# Mutating a nanobody against a Micrococcales deoxynucleoside kinase domain protein

An aspartate sits in a loop of our target, a deoxynucleoside kinase domain-containing protein from Micrococcales. The starting nanobody gathers its CDR2 loop around this acidic residue, beside a hydrophobic patch on a target helix. All structures and binding outcomes here are computed predictions, and none is an experimental measurement.

Target sequence: MGAGATTVSNVILRRWDADPLLEDQIETNNPFFKDAQTDPERWAFSSQAHFLAASVERHARLRALLETTETDFVVEDRTPFEHHGAYVLSAYRLGHLSEREYELLTKLAREIEKQYLIPDLLVYREMTDEQLVERVLTRGRDGESADHGRLSSIHEAFEAFADKWDRSPLTRVPADLDVLDPDGEETLVHSLSTVLGSPKR

Starting nanobody: EVQLVESGGGLVQAGGSLGLSCSASGLNFKRYIMGWYRQAPGKQREFVARIVGERYTKYADTVKGRFTISRDNAKNTVYLQMNSLKPEDTAVYYCSSSNFLEPEYWGQGTLVTVSS

Predicted complex (target, then binder):
Amino acid sequence: MGAGATTVSNVILRRWDADPLLEDQIETNNPFFKDAQTDPERWAFSSQAHFLAASVERHARLRALLETTETDFVVEDRTPFEHHGAYVLSAYRLGHLSEREYELLTKLAREIEKQYLIPDLLVYREMTDEQLVERVLTRGRDGESADHGRLSSIHEAFEAFADKWDRSPLTRVPADLDVLDPDGEETLVHSLSTVLGSPKR
Amino acid sequence: EVQLVESGGGLVQAGGSLGLSCSASGLNFKRYIMGWYRQAPGKQREFVARIVGERYTKYADTVKGRFTISRDNAKNTVYLQMNSLKPEDTAVYYCSSSNFLEPEYWGQGTLVTVSS
């Protein structure tokens, strides 16, 4: 969520020949998102179910883009797998989902994920809990909470997701690499060039 | 223990084709970027091809359009189809694997000789 994926994606889009599939309106388009922030035990299931459905729609856009793109690859700032693997898990650990609700969402996600394309490379931007809180407060997103307990829970769930990811190659971008700094950007570009090839510029 | 075993090398005439394969064991194959490198006598090892995930491929300029890398994750095998072979393609071909977090692994190599 606030892990800096958009910043890394923008570097890749500037430096390589790639098409974007970026989504920063997913919370705005979820009619349960704000309700789940204020009354999570009542609304978390509905909010998570909506995000799972939105992931299916987003994946259809990915398939269409891959069929028409003339670039070397497509860059997504999210994967459909992280929704169950991180967000649903976090909501369950916080007690916002009953056992039966978690089991149902797990079953649903498992069936949906069978049809998803596996990303060829997963780039995971590490952040500390402190960095995550600072970015949420600085961004000022409508409906987004700066609650340390929730942010720490989602951060831990994302770390578990990244640690367990075994469907394709994964690389980590260290929390202390300042990608907005020109030297940090060049460090990132150099690291990715061994995989993606030389940047276009 | 990680093991990469190449096969399919041999002697072929210029203009011919040859398919290499590399079986991987001791690793979670899907997590690895797989590649092919080659080393001609008296020269440094050079990049030939790489496949990231299931579909993203890169090739050295000298082989683009003639060579195709592919992988079969169910068989833990990566392939290099070499077409329109030239005498300068003569080399020992090495399979490689990498996942960013671990050392790169190498096979023992397979010799490809292209006669004129």
């Amino acid at each position: 969520m606030g892990a800096g994926a958009t910043t890394v994606s923008n570097v890749i889009l500037r430096r390589w020949d790639a098409d974007p599939l970026l989504e920063d309106q997913i919370e705005t388009n979820n009619p349960f998102f704000k309700d789940a922030q204020t009354d999570p035990e009542r609304w978390a299931f509905s909010s998570q179910a909506h995000f799972l459905a939105a992931s299916v729609e987003r994946h259809a856009r990915l398939r269409a883009l891959l069929e028409t793109t003339e670039t070397d690859f497509v860059v997504e700032d999210r994967t459909p797998f992280e929704h169950h693997g991180a967000y649903v898990l976090s909501a369950y650990r916080l007690g916002h989902l009953s056992e039966r609700e978690y089991e149902l969402l797990t079953k649903l996600a498992r069936e949906i994920e069978k049809q998803y394309l596996i990303p060829d490379l997963l780039v995971y931007r590490e952040m500390t809990d402190e960095q995550l809180v600072e970015r949420v407060l600085t961004r000022g997103r409508d409906g987004e909470s700066a609650d340390h307990g929730r942010l720490s829970s989602i951060h831990e769930a994302f770390e578990a997701f990244a640690d367990k990811w075994d469907r394709s190659p994964l690389t980590r971008v260290p929390a202390d690499l300042d990608v907005l700094d020109p030297d940090g950007e060049e460090t990132l570009v150099h690291s990715l060039s061994t995989v993606l090839g030389s940047p276009k510029r | 223990e990680v093991q990469l075993v190449e096969s399919g090398g041999g002697l072929v005439q210029a203009g011919g084709s040859l398919g290499l394969s590399c079986s991987a064991s001791g690793l979670n194959f899907k997590r690895y970027i797989m590649g092919w490198y080659r080393q001609a006598p008296g020269k440094q090892r050079e990049f030939v091809a790489r496949i990231v995930g299931e579909r993203y491929t890169k090739y050295a300029d000298t082989v683009k359009g003639r060579f195709t890398i592919s992988r079969d994750n169910a068989k833990n095998t990566v392939y290099l189809q070499m077409n329109s072979l030239k005498p300068e393609d003569t080399a020992v071909y090495y399979c490689s694997s990498s996942n960013f977090l671990e050392p790169e692994y190498w096979g023992q190599g397979t010799l490809v000789t292209v006669s004129s």

Residues are numbered sequentially along each chain, without an antibody numbering scheme. The aspartate is target D120, and the helix carries target T194, V195 and L196. Each step mutates the best design so far and is compared with it.

## Step 1: K58→L

Binder K58, in CDR2, only grazes target D72, V195 and L196. If K58→L is applied, predicted binding goes up. The leucine settles against target L196, probably because a compact nonpolar group suits that neighbour better than a flexible, charged one. We keep L58.

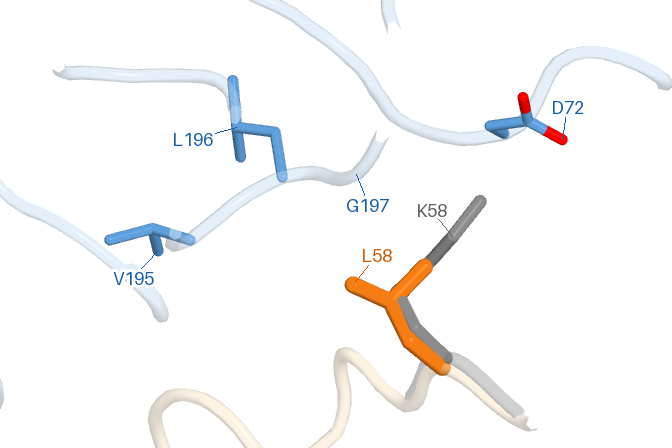
K58→L near target D72, V195, L196 and G197, with the old side chain in gray, the new one in orange and target residues in blue. Dashes in these pictures mark polar contacts in a single prediction; the text goes by what most predictions agree on, which may be fewer bonds.

## Step 2: R55→K

Binder R55, in CDR2, lies against target D120, forms a salt bridge with it and hydrogen-bonds to it through the binder backbone. It also bonds to the backbone of target I118. What R55→K does is sharply reduce predicted binding. No reliable pose emerges. Lysine keeps the charge, so arginine's reach and branched hydrogen-bonding tip may be what matter. R55 stays.

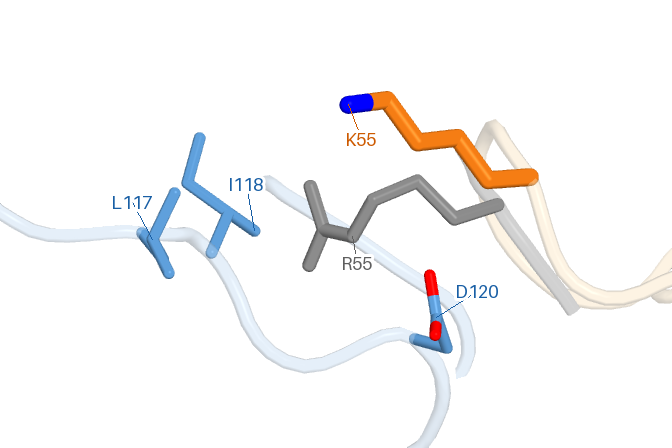
R55→K beside target L117, I118 and D120.

## Step 3: L58→W

Binder L58 rests against target L196. With L58→W, modelled affinity falls far below that of the best design so far. The complex cannot be placed with confidence, and a plausible reason is that the large indole ring does not fit where leucine does. We stay with leucine.

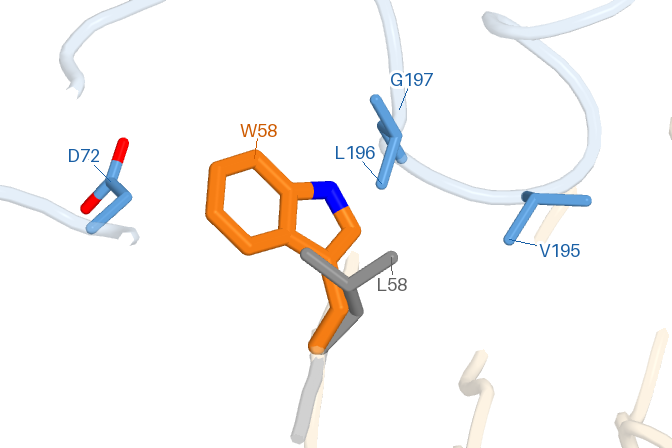
L58→W near target D72, V195, L196 and G197.

## Step 4: Y56→M

Binder Y56, in CDR2, touches target F73, D120 and L196 and hydrogen-bonds to the L196 backbone. Y56→M gives a nanobody predicted to bind more loosely. Methionine keeps those neighbours and, along with binder V52, reaches target L121, but the hydrogen bond disappears. Binder L58 also leaves target L196, and binder F100 leaves target V195. Tyrosine's rigid ring and hydroxyl may help seat the wider interface, and we retain it.

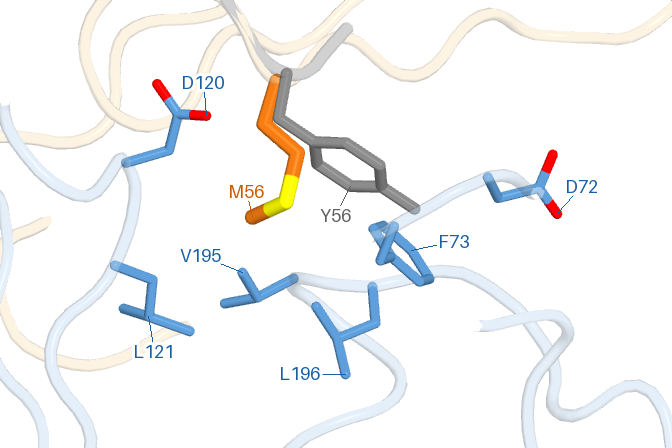
Y56→M among target F73, D120, L121 and L196.

## Step 5: F100→L

Binder F100, in CDR3, leans on target T171 and V195. The predicted outcome of F100→L is no real change in binding. Leucine touches the same residues, suggesting that this contact does not need an aromatic ring. With nothing gained, F100 remains.

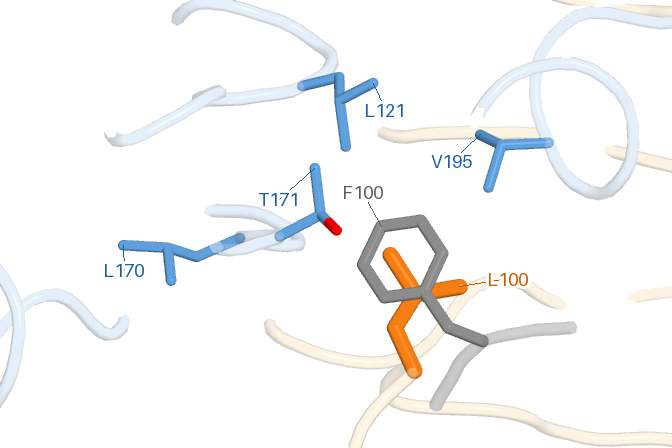
F100→L near target L121, L170, T171 and V195.

## Step 6: V52→N

Binder V52, in CDR2, sits against target V195. The predicted effect of V52→N on target engagement is a large reduction. No trustworthy pose is found. Asparagine probably puts a polar amide against a nonpolar surface that offers it no hydrogen-bond partner. We keep valine.

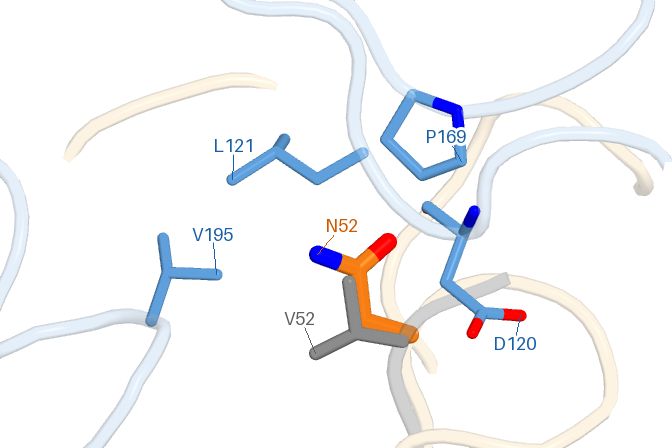
V52→N, overlaid on the earlier design's pose, near target D120, L121, P169 and V195.

## Step 7: R31→T

Binder R31, in CDR1, contacts target D166 without a salt bridge. If we apply R31→T, binding is expected to rise. Threonine keeps the D166 contact and adds target S168, so a short polar side chain seems to nestle against this loop better than a long charged one. T31 joins L58 in the best design so far.

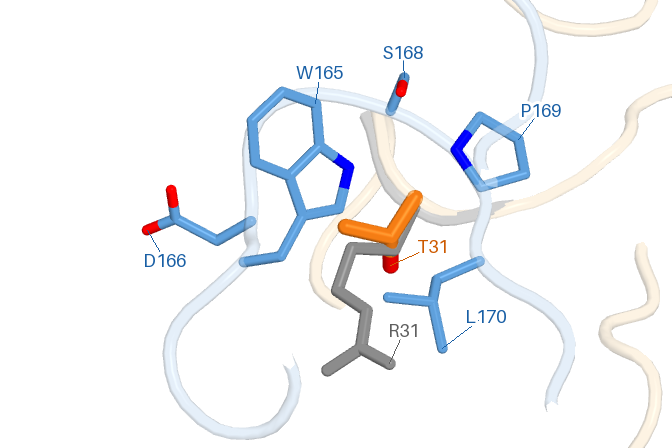
R31→T beside the target loop carrying D166, S168 and P169.

## Step 8: R55→K with T31 present

Binder R55 still engages target D120 and the backbone of target I118. What R55→K does in this background is, again, greatly weaken predicted binding. This time there is a pose to inspect. The backbone hydrogen bond to D120 survives and binder L58 reaches target G197, but the salt bridge, the packing against D120 and the I118 bond are gone. This supports the idea that charge alone cannot replace arginine, so R55 stays.

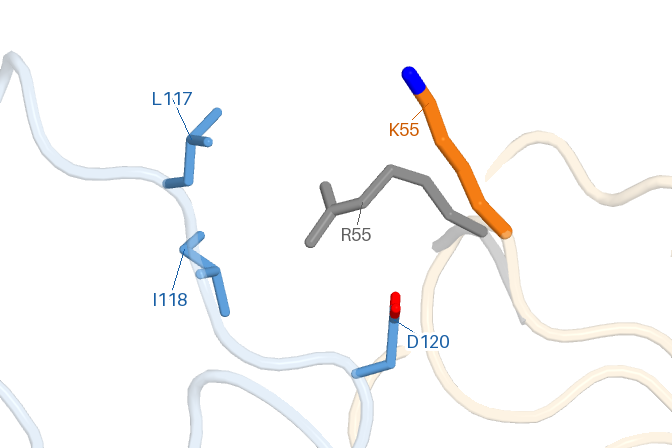
R55→K in the T31 design, with target L117, I118 and D120.

## Step 9: R55→P

Binder R55 holds target D120 through both its side chain and its backbone. With R55→P, computed affinity drops steeply. There is no dependable pose. Proline lacks both the guanidinium group and a backbone NH, so it probably gives up both kinds of interaction and may also distort the loop. We discard it.

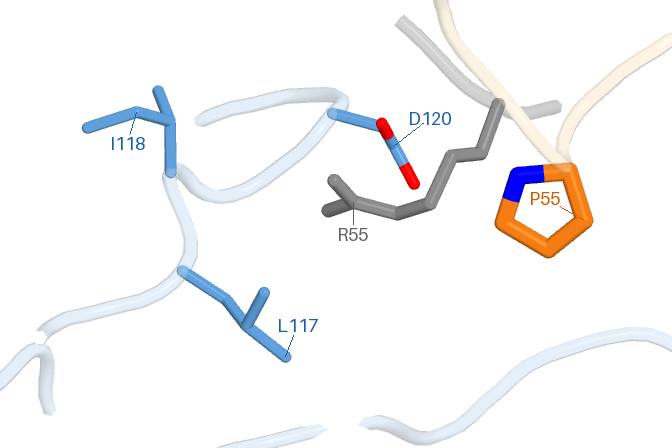
R55→P, overlaid on the earlier design's pose, beside target L117, I118 and D120.

## Step 10: Y32→F

Binder Y32, in CDR1, only brushes target P169. Y32→F yields a nanobody predicted to bind about as tightly as the best design so far. Phenylalanine is equally peripheral, so the hydroxyl appears to contribute little. Y32 is left in place.

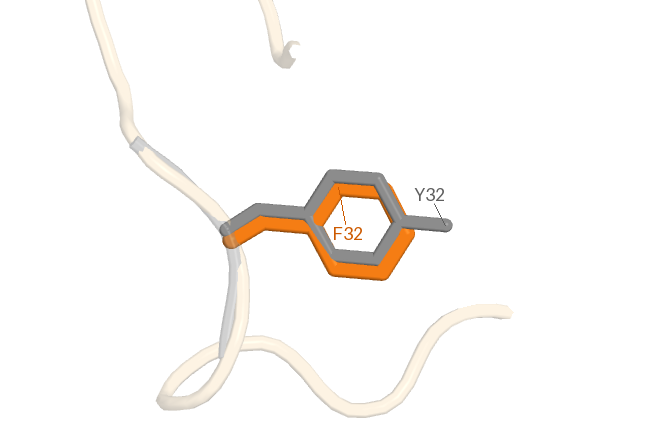
Y32→F, with no target residue close enough to be drawn.

## Step 11: R50→V

Binder R50, in CDR2, hydrogen-bonds to the backbone of target T194. The outcome of R50→V is a large predicted loss of binding. Valine makes no lasting contact, presumably because it is short and has no side-chain donor. New contacts appear elsewhere (binder K30 with target D166, binder L58 with target G197, binder L101 with target S191), but they do not compensate. We retain R50.

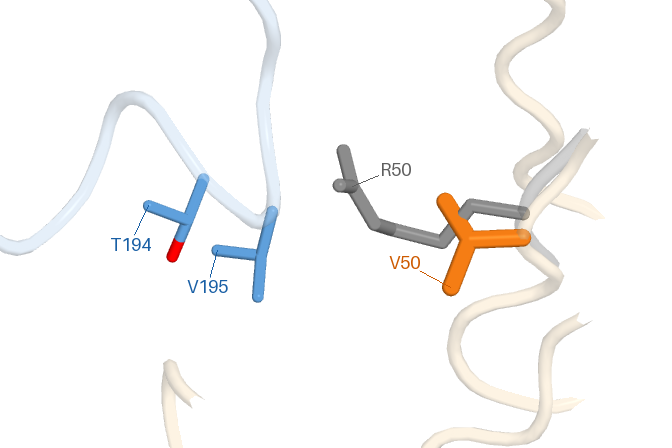
R50→V opposite target T194 and V195.

## Step 12: Y56→V/F100→N

Binder Y56 contacts target F73, D120 and L196, bonding to the L196 backbone, while binder F100 now touches target L121, T171 and V195. The modelled effect of Y56→V/F100→N is reduced target engagement. V56 keeps F73 and D120 but loses L196, and N100 has no stable contact. Both mutations give up packing, so we cannot assign the loss to either, and neither is kept.

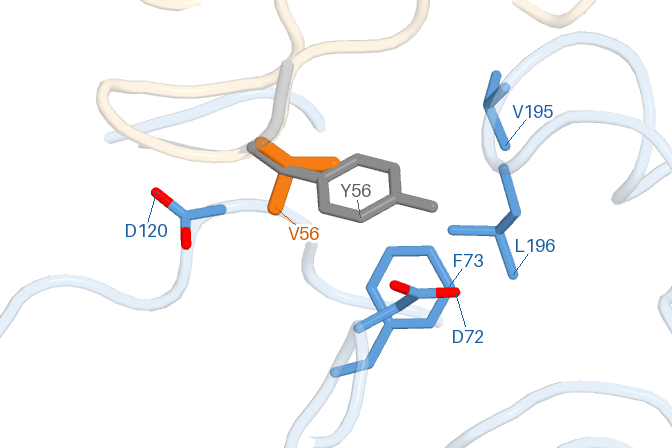
Y56→V, from the double mutant, near target F73, D120 and L196.

## Step 13: G53→H/Y56→F

Binder G53, in CDR2, makes a backbone-to-backbone hydrogen bond with target D120, and binder Y56 both touches and bonds to target L196. If G53→H/Y56→F is applied, predicted binding goes far down. The pose becomes uncertain. Histidine may crowd the close backbone approach, and phenylalanine lacks the hydroxyl, but this step cannot separate the two effects. We drop both.

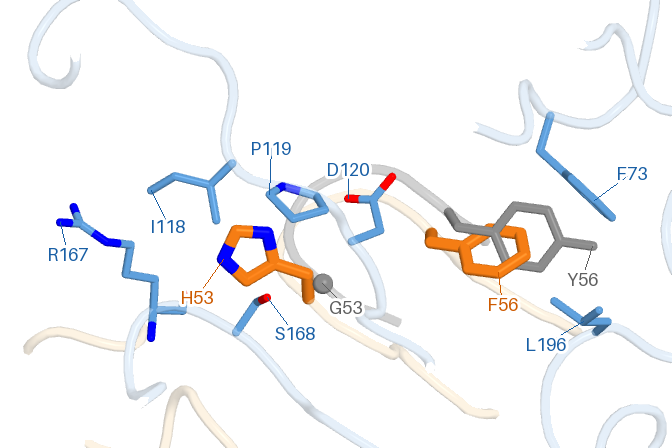
G53→H/Y56→F near target F73, I118, D120, R167 and L196.

## Step 14: K30→S/R50→V

Binder K30, in CDR1, lies against target R167, and binder R50 bonds to the backbone of target T194. What K30→S/R50→V does is reduce predicted binding. S30 hydrogen-bonds to the backbone of target D166, while V50 again finds no steady partner. Binder L58 gains target G197, and binder T31 loses target S168. The loss is milder than with R50→V alone, so serine may offset some of it, although K30→S is not tested by itself. Neither mutation is carried forward.

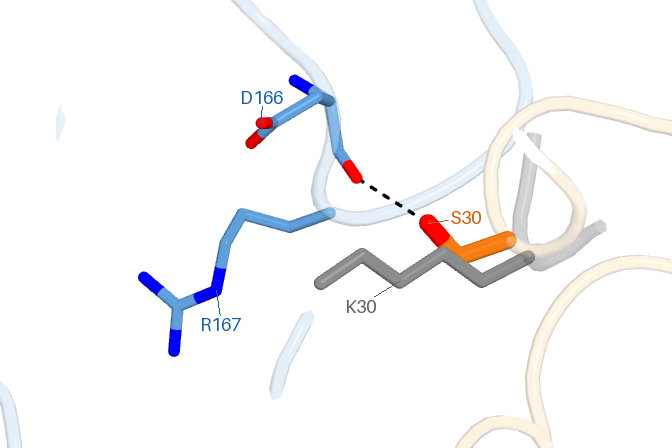
K30→S, from the double mutant, beside target D166 and R167.

## Step 15: I33→V/F100→P

Binder I33, in CDR1, touches target P169 and V195, and binder F100 touches target L121, T171 and V195. With I33→V/F100→P, computed affinity rises above that of the best design so far. V33 keeps only P169, while P100 lies along target P169, L170 and T171. The neighbouring binder L101 now contacts target T171 and S191, and its backbone hydrogen-bonds to target T194. The smaller side chains and proline's constrained backbone may let CDR3 settle closer. The credit belongs to the pair, and we keep both.

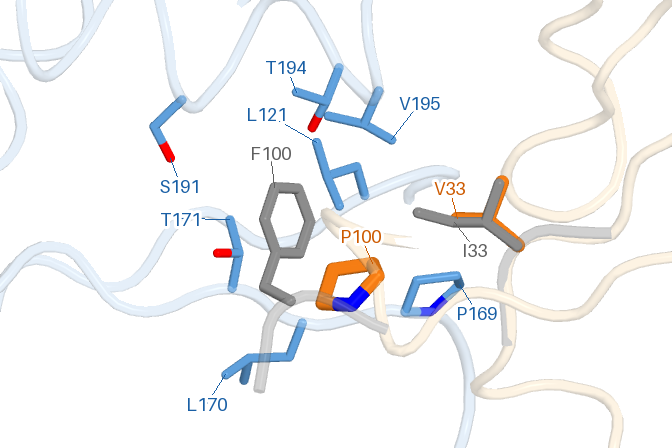
I33→V/F100→P near target P169, L170, T171, S191, T194 and V195.

## Step 16: G53→K

Binder G53 pairs its backbone with that of target D120. G53→K gives a nanobody predicted to bind far more loosely. No convincing pose remains. As with the histidine variant, there may be no room for a side chain this large, or the loop may need a backbone shape that glycine adopts easily. G53 stays.

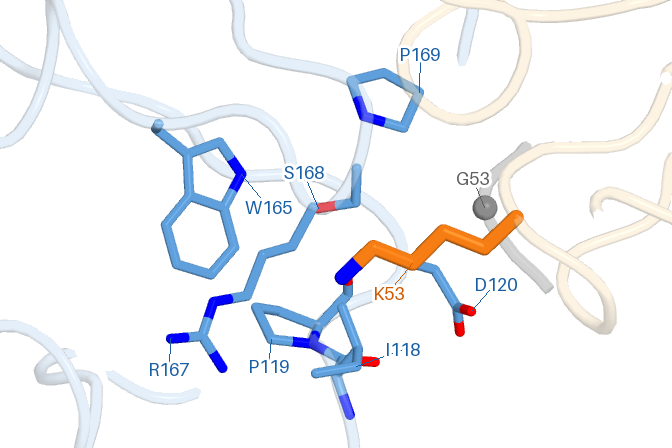
G53→K, overlaid on the earlier design's pose, near target I118, P119, D120, R167 and S168.

## The resulting design

The best design overall comes from step 15 and carries R31→T/I33→V/K58→L/F100→P. It is predicted to bind far better than the starting nanobody, with a confidently modelled interface.

Final sequence: EVQLVESGGGLVQAGGSLGLSCSASGLNFKTYVMGWYRQAPGKQREFVARIVGERYTLYADTVKGRFTISRDNAKNTVYLQMNSLKPEDTAVYYCSSSNPLEPEYWGQGTLVTVSS

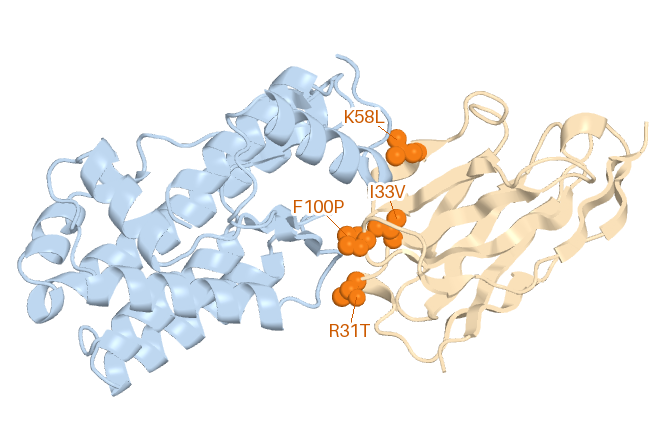
The final complex, with the target in pale blue, the binder in pale orange and the side chains that differ from the start as orange spheres.

## What this target wants from a binder

The predictions favor a CDR2 whose backbone, at binder positions 53 to 55, hydrogen-bonds to target D120, with glycine at 53 and arginine at 55. The salt bridge and I118 bond of R55 are absent from the final model, so the preference for arginine is better supported than its explanation.

Around the target helix, they favor binder R50 reaching the T194 backbone, a nonpolar V52 against V195, and Y56 touching F73 and bonding to the L196 backbone. A medium-sized hydrophobic residue, leucine, suits binder position 58 beside target L196.

Along target D166 to T171, they favor compact side chains: threonine at binder position 31, and valine at 33 together with proline at 100, a pairing that comes with binder L101 resting on the helix. Binder position 32 is indifferent to its hydroxyl.

The changes predicted to cost binding, and so the ones to avoid, are a large side chain at binder position 53, lysine or proline at 55, valine at 50, a polar amide at 52, a smaller nonpolar residue at 56 and tryptophan at 58.